Student: A phenylalanine sits at the heart of this mostly helical site on a TetR family transcriptional regulator from Acetobacterium.

The target is: MIPCELNKEQTSREKLLAAGVYLFARYGYKGTSTRMIAEFTNMNIATMHFHFKNKENFYKSVIAHVENQIKSRYSNFTQKIDDLKSEPVLAKDLIWQVICEFVDLQLDIAFDETESGIFLLLSREQLYDFDELPLTQLIFEKAENSLTFLLTHYYGTLPIEKAIVLSRLINGALVSYGDHATFLSTSPVSHAFSKSFIKDSTRDFILNAIANYSTEKQRYL

The starting nanobody, numbered sequentially along its chain, is: QVKLQQSGGGLVQPGGSLRLSCAASESIFRISIPGWYRQAPGNQRELVATINPLGITNYADSVKGRFTISRDNAKNTVYLQMNNLEPGDTAVYYCNLKLLLPGGGSDDYWGQGTQVTVSS

Co-folded model of the target and the binder:
């Protein structure tokens, strides 16, 4: 009879990855040591080296872990974008529904697991001199490309350059409370409001802004 | 400047239960590693339990299965539920907040201590 021992090793690796998300978000790459990781997880340093060898490999594994979590959350939205691109004519009401889903998806990510530090990792990733920025690519580049597609077809006459700028501004507003989670958790004004109130207020402001944006007289750029 | 206020100790019979609480004055609690230590007369202070911000716990072998550490970040409070108490658990219990520092090391803050006595 073979016991179910595979979960034991996976549990240790999963604990280390969760700790890495937390510690790299809070202390950054440079401020996180293998000794700190061992102390935080109550594991010896040899266990960390067994799974990941060194801090750089561990960081890359942590980022890949987060990337996969985000990709999984985007999968339905990505499919809807692909379906829209295959349609010969796009109904404005259908485009609007997918815009609402984008807004809800980004807000859910920004307000979900802020203690885990996904958006802090994103912000720090942009400060590092690494060749690849996988979280930045997912949350900003790829997500904003999808929103640019939706906006250009929703308004019909919006120049692509303006759609790109609008997409960056809208996405920036949607994720801003994730980016500044530490400041917001310690600010006396921010403690006056629940997370659900802030999330709902942001949703209402952004959706109203999109619905009421005027594209008249777009002759420059 | 972080202050820790302990409560919940007292006298109990063997096999009984107690719940200790330790409230921090500042929200820095949320990023700390709270823990419980104990010191019986004539002995050195020993670790009982810790809990990090992700809920990863560590217990001394002598209390595993009997004691449970938990945290409430909204109240900046750490708890120790002590079940099946034994005379050997008699000690002053201290809460600790450990704040990890960049590059290693920590700042540690200690509570005032709470007497737990298990009647003989």
């Amino acid at each position: 009879m073979i016991p179910c021992e595979l979960n034991k090793e996976q549990t240790s690796r999963e604990k280390l990855l969760a700790a890495g998300v937390y510690l790299f978000a809070r202390y950054g790459y440079k401020g996180t040591s293998t000794r700190m990781i061992a102390e935080f997880t109550n594991m010896n340093i040899a266990t960390m080296h067994f799974h990941f060898k060194n801090k750089e490999n561990f960081y890359k594994s942590v980022i890949a872990h987060v990337e996969n979590q985000i990709k999984s959350r985007y999968s339905n939205f990505t499919q809807k974008i692909d379906d829209l691109k295959s349609e010969p004519v796009l109904a404005k009401d259908l485009i609007w529904q997918v815009i609402c889903e984008f807004v809800d998806l980004q807000l859910d990510i920004a307000f979900d697991e802020t203690e885990s530090g996904i958006f802090l990792l994103l912000s720090r990733e942009q400060l590092y001199d690494f060749d690849e920025l996988p979280l930045t690519q997912l949350i900003f580049e790829k997500a904003e490309n999808s929103l640019t597609f939706l906006l250009t077809h929703y308004y019909g006459t919006l120049p692509i350059e303006k759609a790109i700028v609008l997409s960056r501004l809208i996405n920036g507003a949607l994720v801003s409370y994730g980016d500044h989670a530490t400041f917001l958790s310690t600010s006396p004004v921010s403690h006056a409001f629940s997370k659900s109130f802030i999330k709902d207020s942001t949703r209402d402001f952004i959706l109203n802004a999109i619905a009421n944006y005027s594209t008249e007289k777009q002759r420059y750029l | 400047q972080v202050k820790l206020q302990q409560s919940g100790g007292g006298l109990v019979q063997p096999g009984g239960s107690l719940r200790l609480s330790c409230a921090a004055s500042e929200s820095i609690f949320r990023i700390s590693i709270p823990g419980w230590y104990r010191q019986a007369p004539g002995n050195q202070r020993e670790l009982v339990a810790t809990i990090n911000p992700l809920g990863i716990t560590n217990y001394a072998d002598s209390v595993k299965g009997r004691f449970t550490i938990s945290r409430d970040n909204a109240k900046n409070t750490v708890y120790l539920q002590m079940n099946n108490l034994e005379p050997g658990d008699t000690a002053v219990y201290y809460c600790n907040l450990k704040l990890l520092l960049p590059g290693g090391g920590s700042d540690d803050y200690w509570g005032q201590g709470t007497q737990v006595t298990v009647s003989s």

How do they meet?

Tutor: Structures and binding changes here all come from computational prediction, not laboratory measurement. That phenylalanine is target Phe40. The binder's Asn52, Pro53 and Leu54 in CDR2 gather around it, along with Leu100 in CDR3. CDR2 also reaches target Ala18, Tyr22 and Asn42, CDR3 meets Tyr27, Gly31 and Glu39, and CDR1 touches Arg26.

Student: The first trial puts valine in place of the binder's Ile31 and phenylalanine in place of Leu100. What is the predicted effect on binding?

Tutor: Negligible. Val31 rests against target Arg26 as isoleucine does. Phe100 lies against target Leu23, Tyr27, Met36 and Phe40, but CDR3 loses its backbone hydrogen bonds to Tyr27 and Gly31, and binder Pro102 leaves Tyr27. Gains and losses may cancel. The starting design remains the baseline.

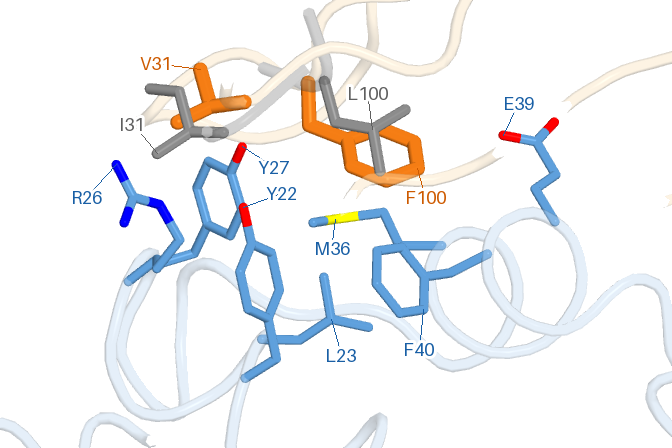
Phenylalanine in place of Leu100 and valine in place of Ile31 near target Arg26, Tyr27 and Phe40, with old side chains gray, new ones orange and target residues blue. The close-ups each come from a single predicted structure, whose polar contacts are dashed; the discussion ignores those that don't recur across predictions.

Student: Does glutamate in place of Ile31, with tyrosine in place of Lys98, improve or worsen binding?

Tutor: Neither; the prediction looks neutral. Glu31 trades nonpolar contact with target Arg26 for a salt bridge. In CDR3, Tyr98 hydrogen-bonds to target Glu39, which the lysine only grazes. Such polar pairings may barely repay the cost of shedding water. Neither mutation is kept.

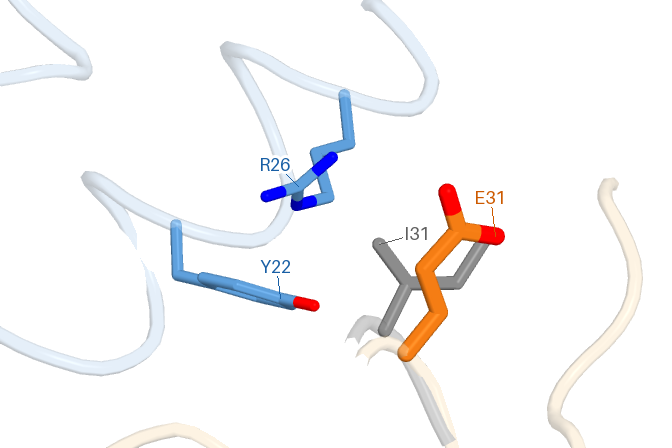
Glutamate in place of Ile31, beside target Tyr22 and Arg26.

Student: Is asparagine in place of Pro53 tolerated without loss of affinity?

Tutor: No, predicted affinity falls sharply. Proline nestles against target Tyr22 and Phe40, whereas the variant has no reliable placement on the target. A polar amide probably suits those aromatic rings less well than proline's compact, nonpolar ring.

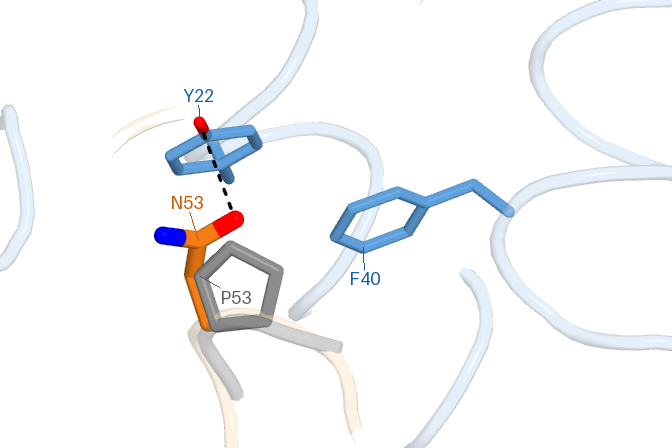
Asparagine in place of Pro53, with target Tyr22 and Phe40.

Student: Does proline in place of Ile31 weaken or strengthen the binder's grip?

Tutor: It strengthens the modelled grip, and this becomes the baseline. Pro31 keeps the contact with target Arg26, while binder Lys98 now settles against target Glu39. Proline restricts the backbone, so it may steady CDR1 in a way that valine and glutamate do not.

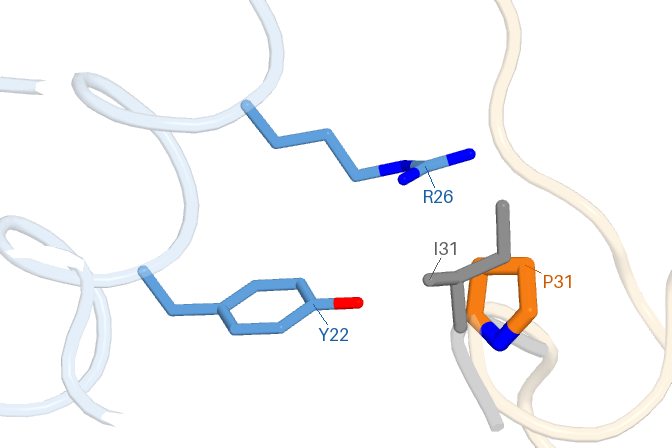
Proline in place of Ile31, next to target Tyr22 and Arg26.

Student: Does tryptophan in place of Pro53, with aspartate in place of Leu54, weaken the interaction?

Tutor: Yes, the predicted interaction is far weaker. The original pair covers target Ala18, Tyr22 and Phe40, and the variant finds no convincing binding arrangement. Tryptophan may crowd this patch, and aspartate brings charge to a largely nonpolar surface, but the trial cannot separate the two.

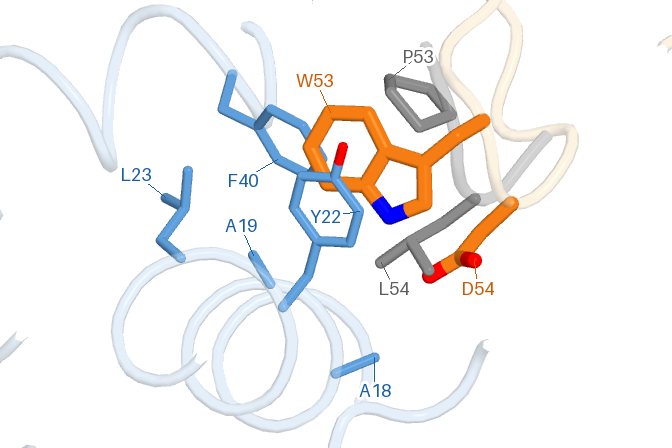
Tryptophan in place of Pro53 and aspartate in place of Leu54, laid onto the earlier design's pose near target Ala18, Tyr22 and Phe40.

Student: What should tyrosine in place of Gly104 do to complex formation?

Tutor: Complex formation is predicted to be disfavoured. This CDR3 glycine only brushes target Arg35 and Met36, and tyrosine makes no lasting contact. The contacts explain little; perhaps the loop needs glycine's flexibility.

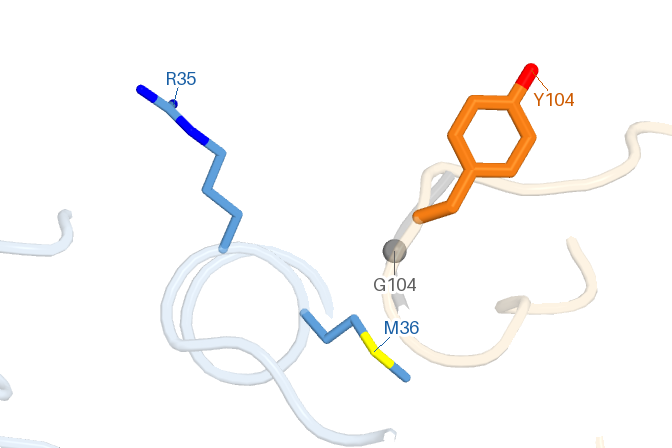
Tyrosine in place of Gly104, with target Arg35 and Met36.

Student: Briefly, what follows from isoleucine in place of Leu100 and leucine in place of Ser106?

Tutor: A steep predicted decline. Ile100 keeps the backbone hydrogen bond to target Tyr27 and the contact with Phe40, but exchanges Glu39 for Met36. Leu106 leans on Glu39, which serine hardly reaches. Meanwhile, binder Lys98 loses the salt bridge it makes with Glu39 in the baseline, and Gly103 loses its backbone bond to target Gly31. Either mutation could be unsettling CDR3.

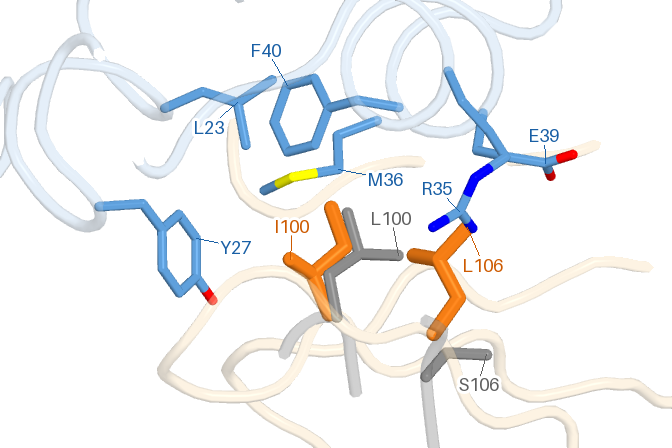
Isoleucine in place of Leu100 and leucine in place of Ser106, among target Tyr27, Met36, Glu39 and Phe40.

Student: Is binding better or worse with asparagine in place of Lys98 and tryptophan in place of Pro102?

Tutor: Much worse, by prediction. In the baseline, Lys98 pairs with target Glu39 and Pro102 rests on target Tyr27; the variant cannot be placed with confidence. Asparagine lacks lysine's charge and reach, and tryptophan may reshape the loop, though their shares of the loss are unknown.

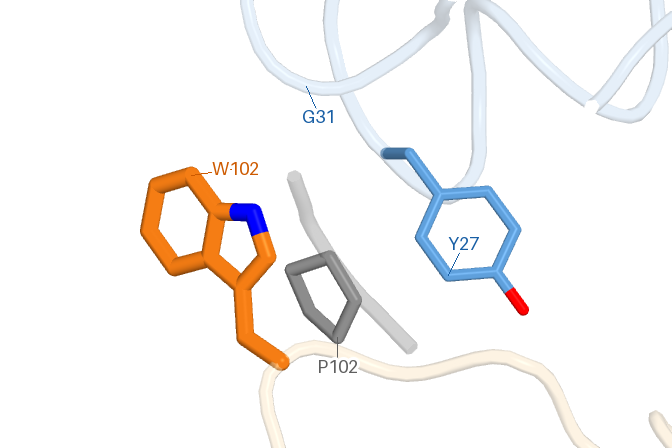
Tryptophan in place of Pro102, laid onto the earlier design's pose beside target Tyr27 and Gly31.

Student: Can the binder take methionine in place of Leu54 without losing affinity?

Tutor: No, computed affinity drops. Methionine keeps leucine's contacts with target Ala18, Tyr22 and Phe40 and adds Ala19, while binder Lys98 stops packing against target Glu39. Touching more residues need not mean fitting better: leucine's branched, less flexible side chain may match this patch more closely.

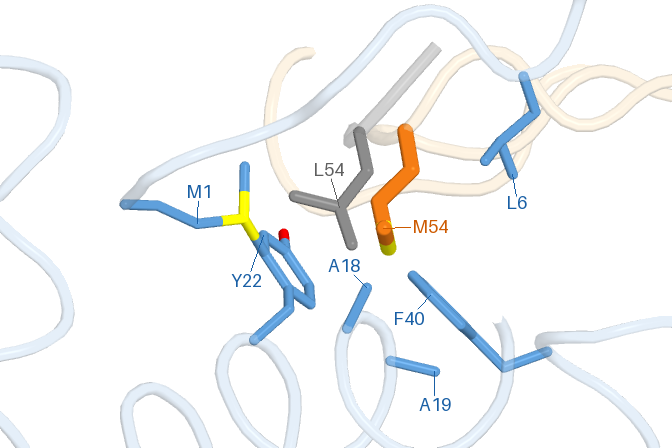
Methionine in place of Leu54, near target Ala18, Ala19, Tyr22 and Phe40.

Student: Does aspartate in place of Asn52 loosen or tighten the grip?

Tutor: It loosens the predicted grip. Asn52 lies against target Phe40 and hydrogen-bonds to its backbone. Asp52 instead touches and hydrogen-bonds to target Tyr22, and the binder sits differently. Asparagine's amide can donate a hydrogen bond where charged aspartate cannot, which may explain the shift.

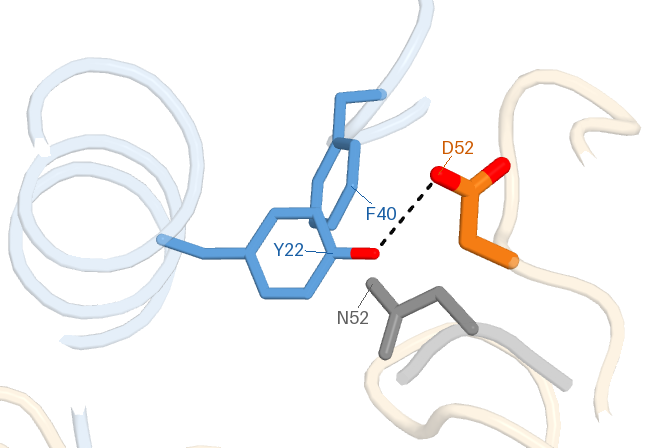
Aspartate in place of Asn52, with target Tyr22 and Phe40.

Student: Is the interaction weaker with phenylalanine in place of Leu54 and serine in place of Gly105?

Tutor: Yes, it is expected to be much weaker. No dependable pose emerges to compare with leucine's fit against target Ala18, Tyr22 and Phe40. The ring may be too bulky there, although Gly105, which only skims target Arg35, could matter for the shape of CDR3.

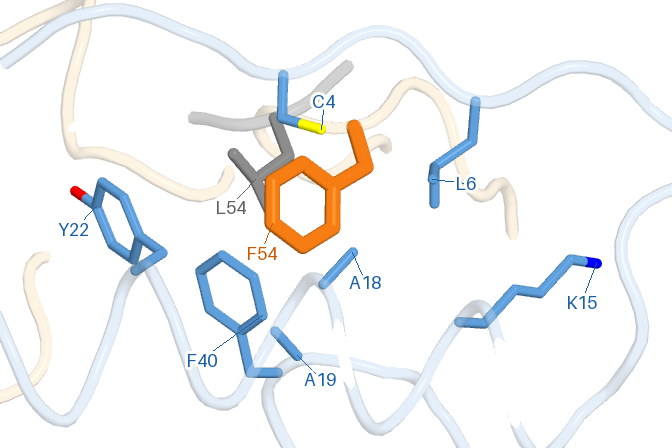
Phenylalanine in place of Leu54, near target Lys15, Ala18, Tyr22 and Phe40.

Student: How does complex formation fare when phenylalanine in place of Leu54 comes with threonine in place of Gly103?

Tutor: It is predicted to be strongly disfavoured, again with no trustworthy placement. The baseline's Gly103 bonds backbone to backbone with target Gly31, a geometry threonine might strain. Suspicion falls on Phe54, shared with the previous trial, but both variants also replace a glycine.

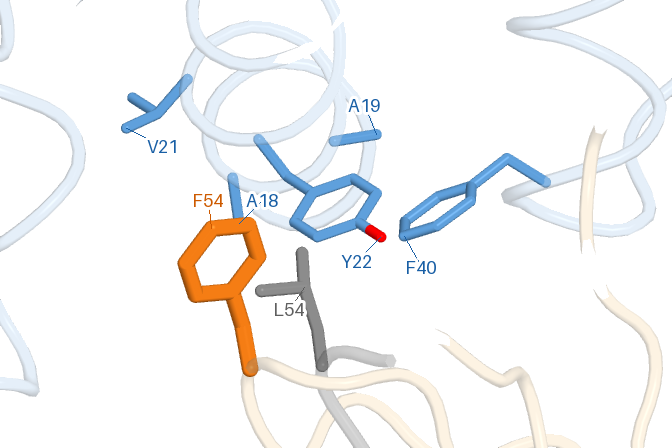
Phenylalanine in place of Leu54, beside target Ala18, Val21, Tyr22 and Phe40.

Student: Give me a verdict on the predicted consequence of valine in place of Pro53.

Tutor: Decline. Valine still touches target Tyr22 but loses Phe40, and binder Leu54 slips off Tyr22. The loss is milder than with asparagine, suggesting that nonpolar character helps but proline's particular shape matters too.

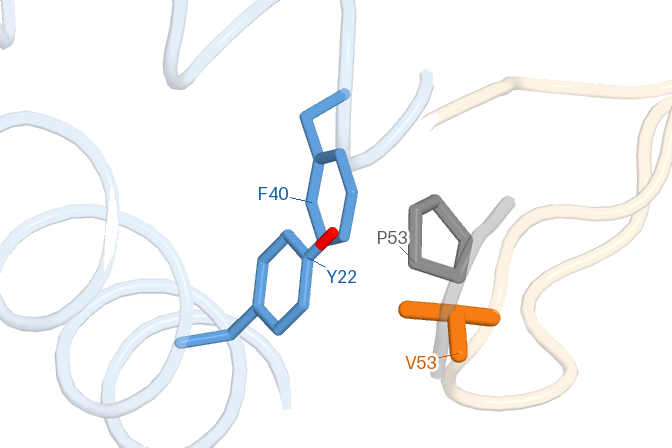
Valine in place of Pro53, alongside target Tyr22 and Phe40.

Student: Does tyrosine in place of Asn58, with phenylalanine in place of Gly105, help or harm binding?

Tutor: It greatly harms predicted binding. In the baseline, CDR2's Asn58 hydrogen-bonds to target Asn42; tyrosine keeps the contact without the bond. Phe105 finds no stable partner where glycine grazes target Arg35, and binder Gly103 loses its bond to target Gly31. Either mutation may be responsible. The baseline still carries only the Pro31 mutation.

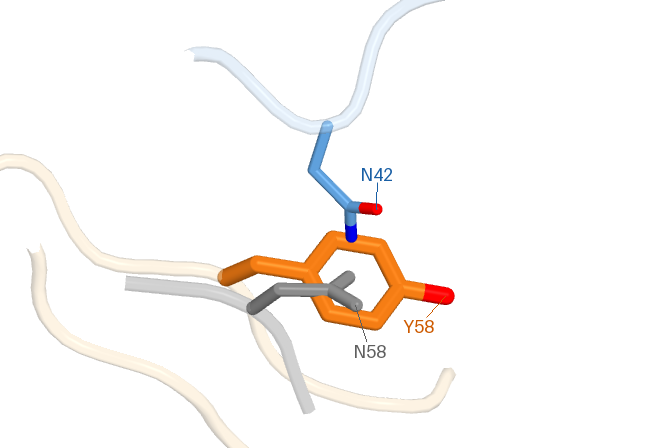
Tyrosine in place of Asn58, next to target Asn42.

Student: Are leucine in place of Pro34 and methionine in place of Ile56 tolerated without loss of affinity?

Tutor: Yes, predicted affinity even improves, and both join the baseline. In CDR2, Met56 lies against target Lys15, which isoleucine scarcely reaches; its longer side chain may meet the hydrocarbon part of the lysine. Position 34 in CDR1 has no persistent target contact before or after, but could act through loop shape, so the credit belongs to the pair.

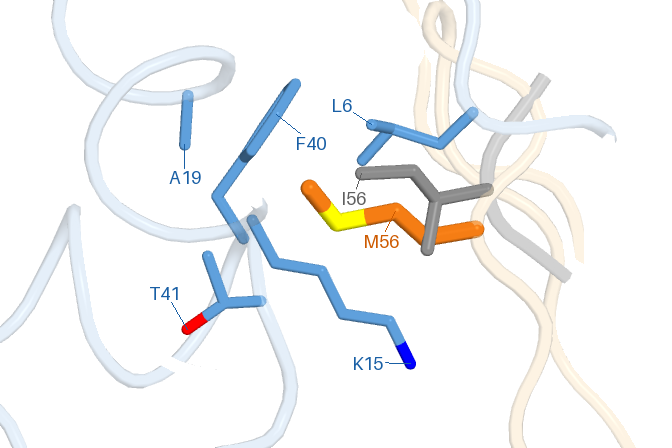
Methionine in place of Ile56, near target Lys15, Ala19 and Phe40.

Student: Which design comes out best overall?

Tutor: The one carrying Pro31, Leu34 and Met56. It is predicted to bind far better than the start, with moderate confidence in its modelled interface.

Its sequence is: QVKLQQSGGGLVQPGGSLRLSCAASESIFRPSILGWYRQAPGNQRELVATINPLGMTNYADSVKGRFTISRDNAKNTVYLQMNNLEPGDTAVYYCNLKLLLPGGGSDDYWGQGTQVTVSS

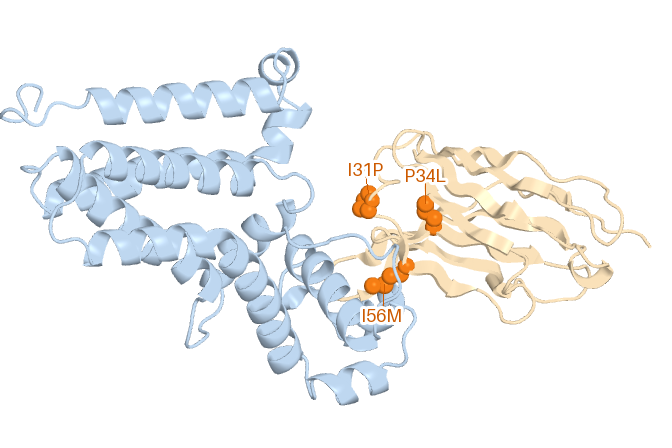
The whole final complex, with the target pale blue, the binder pale orange and the side chains that differ from the start as orange spheres.

Student: So what does this target want from a binder?

Tutor: The predictions favour compact nonpolar side chains around target Phe40. The binder's Pro53 and Leu54 cover both it and Tyr22, while Ile33 and Leu100 also touch Phe40. Around that core, they favour amides at binder positions 52 and 58, bonding to the target's Phe40 backbone and Asn42, and a long, positively charged side chain at 98 facing Glu39.

CDR3 does best with Pro102 against target Tyr27 and with the backbone bonds from Leu100 to Tyr27 and from Gly103 to target Gly31 intact. At the edges, the predictions favour binder Pro31 against target Arg26 and, in company with Leu34, Met56 against target Lys15.

They argue against replacing the binder's Pro53 or Leu54, even with the other nonpolar residues tried, and against aspartate at 52. Larger side chains in the glycine run from 103 to 105 also look best avoided, though only position 104 is tested alone.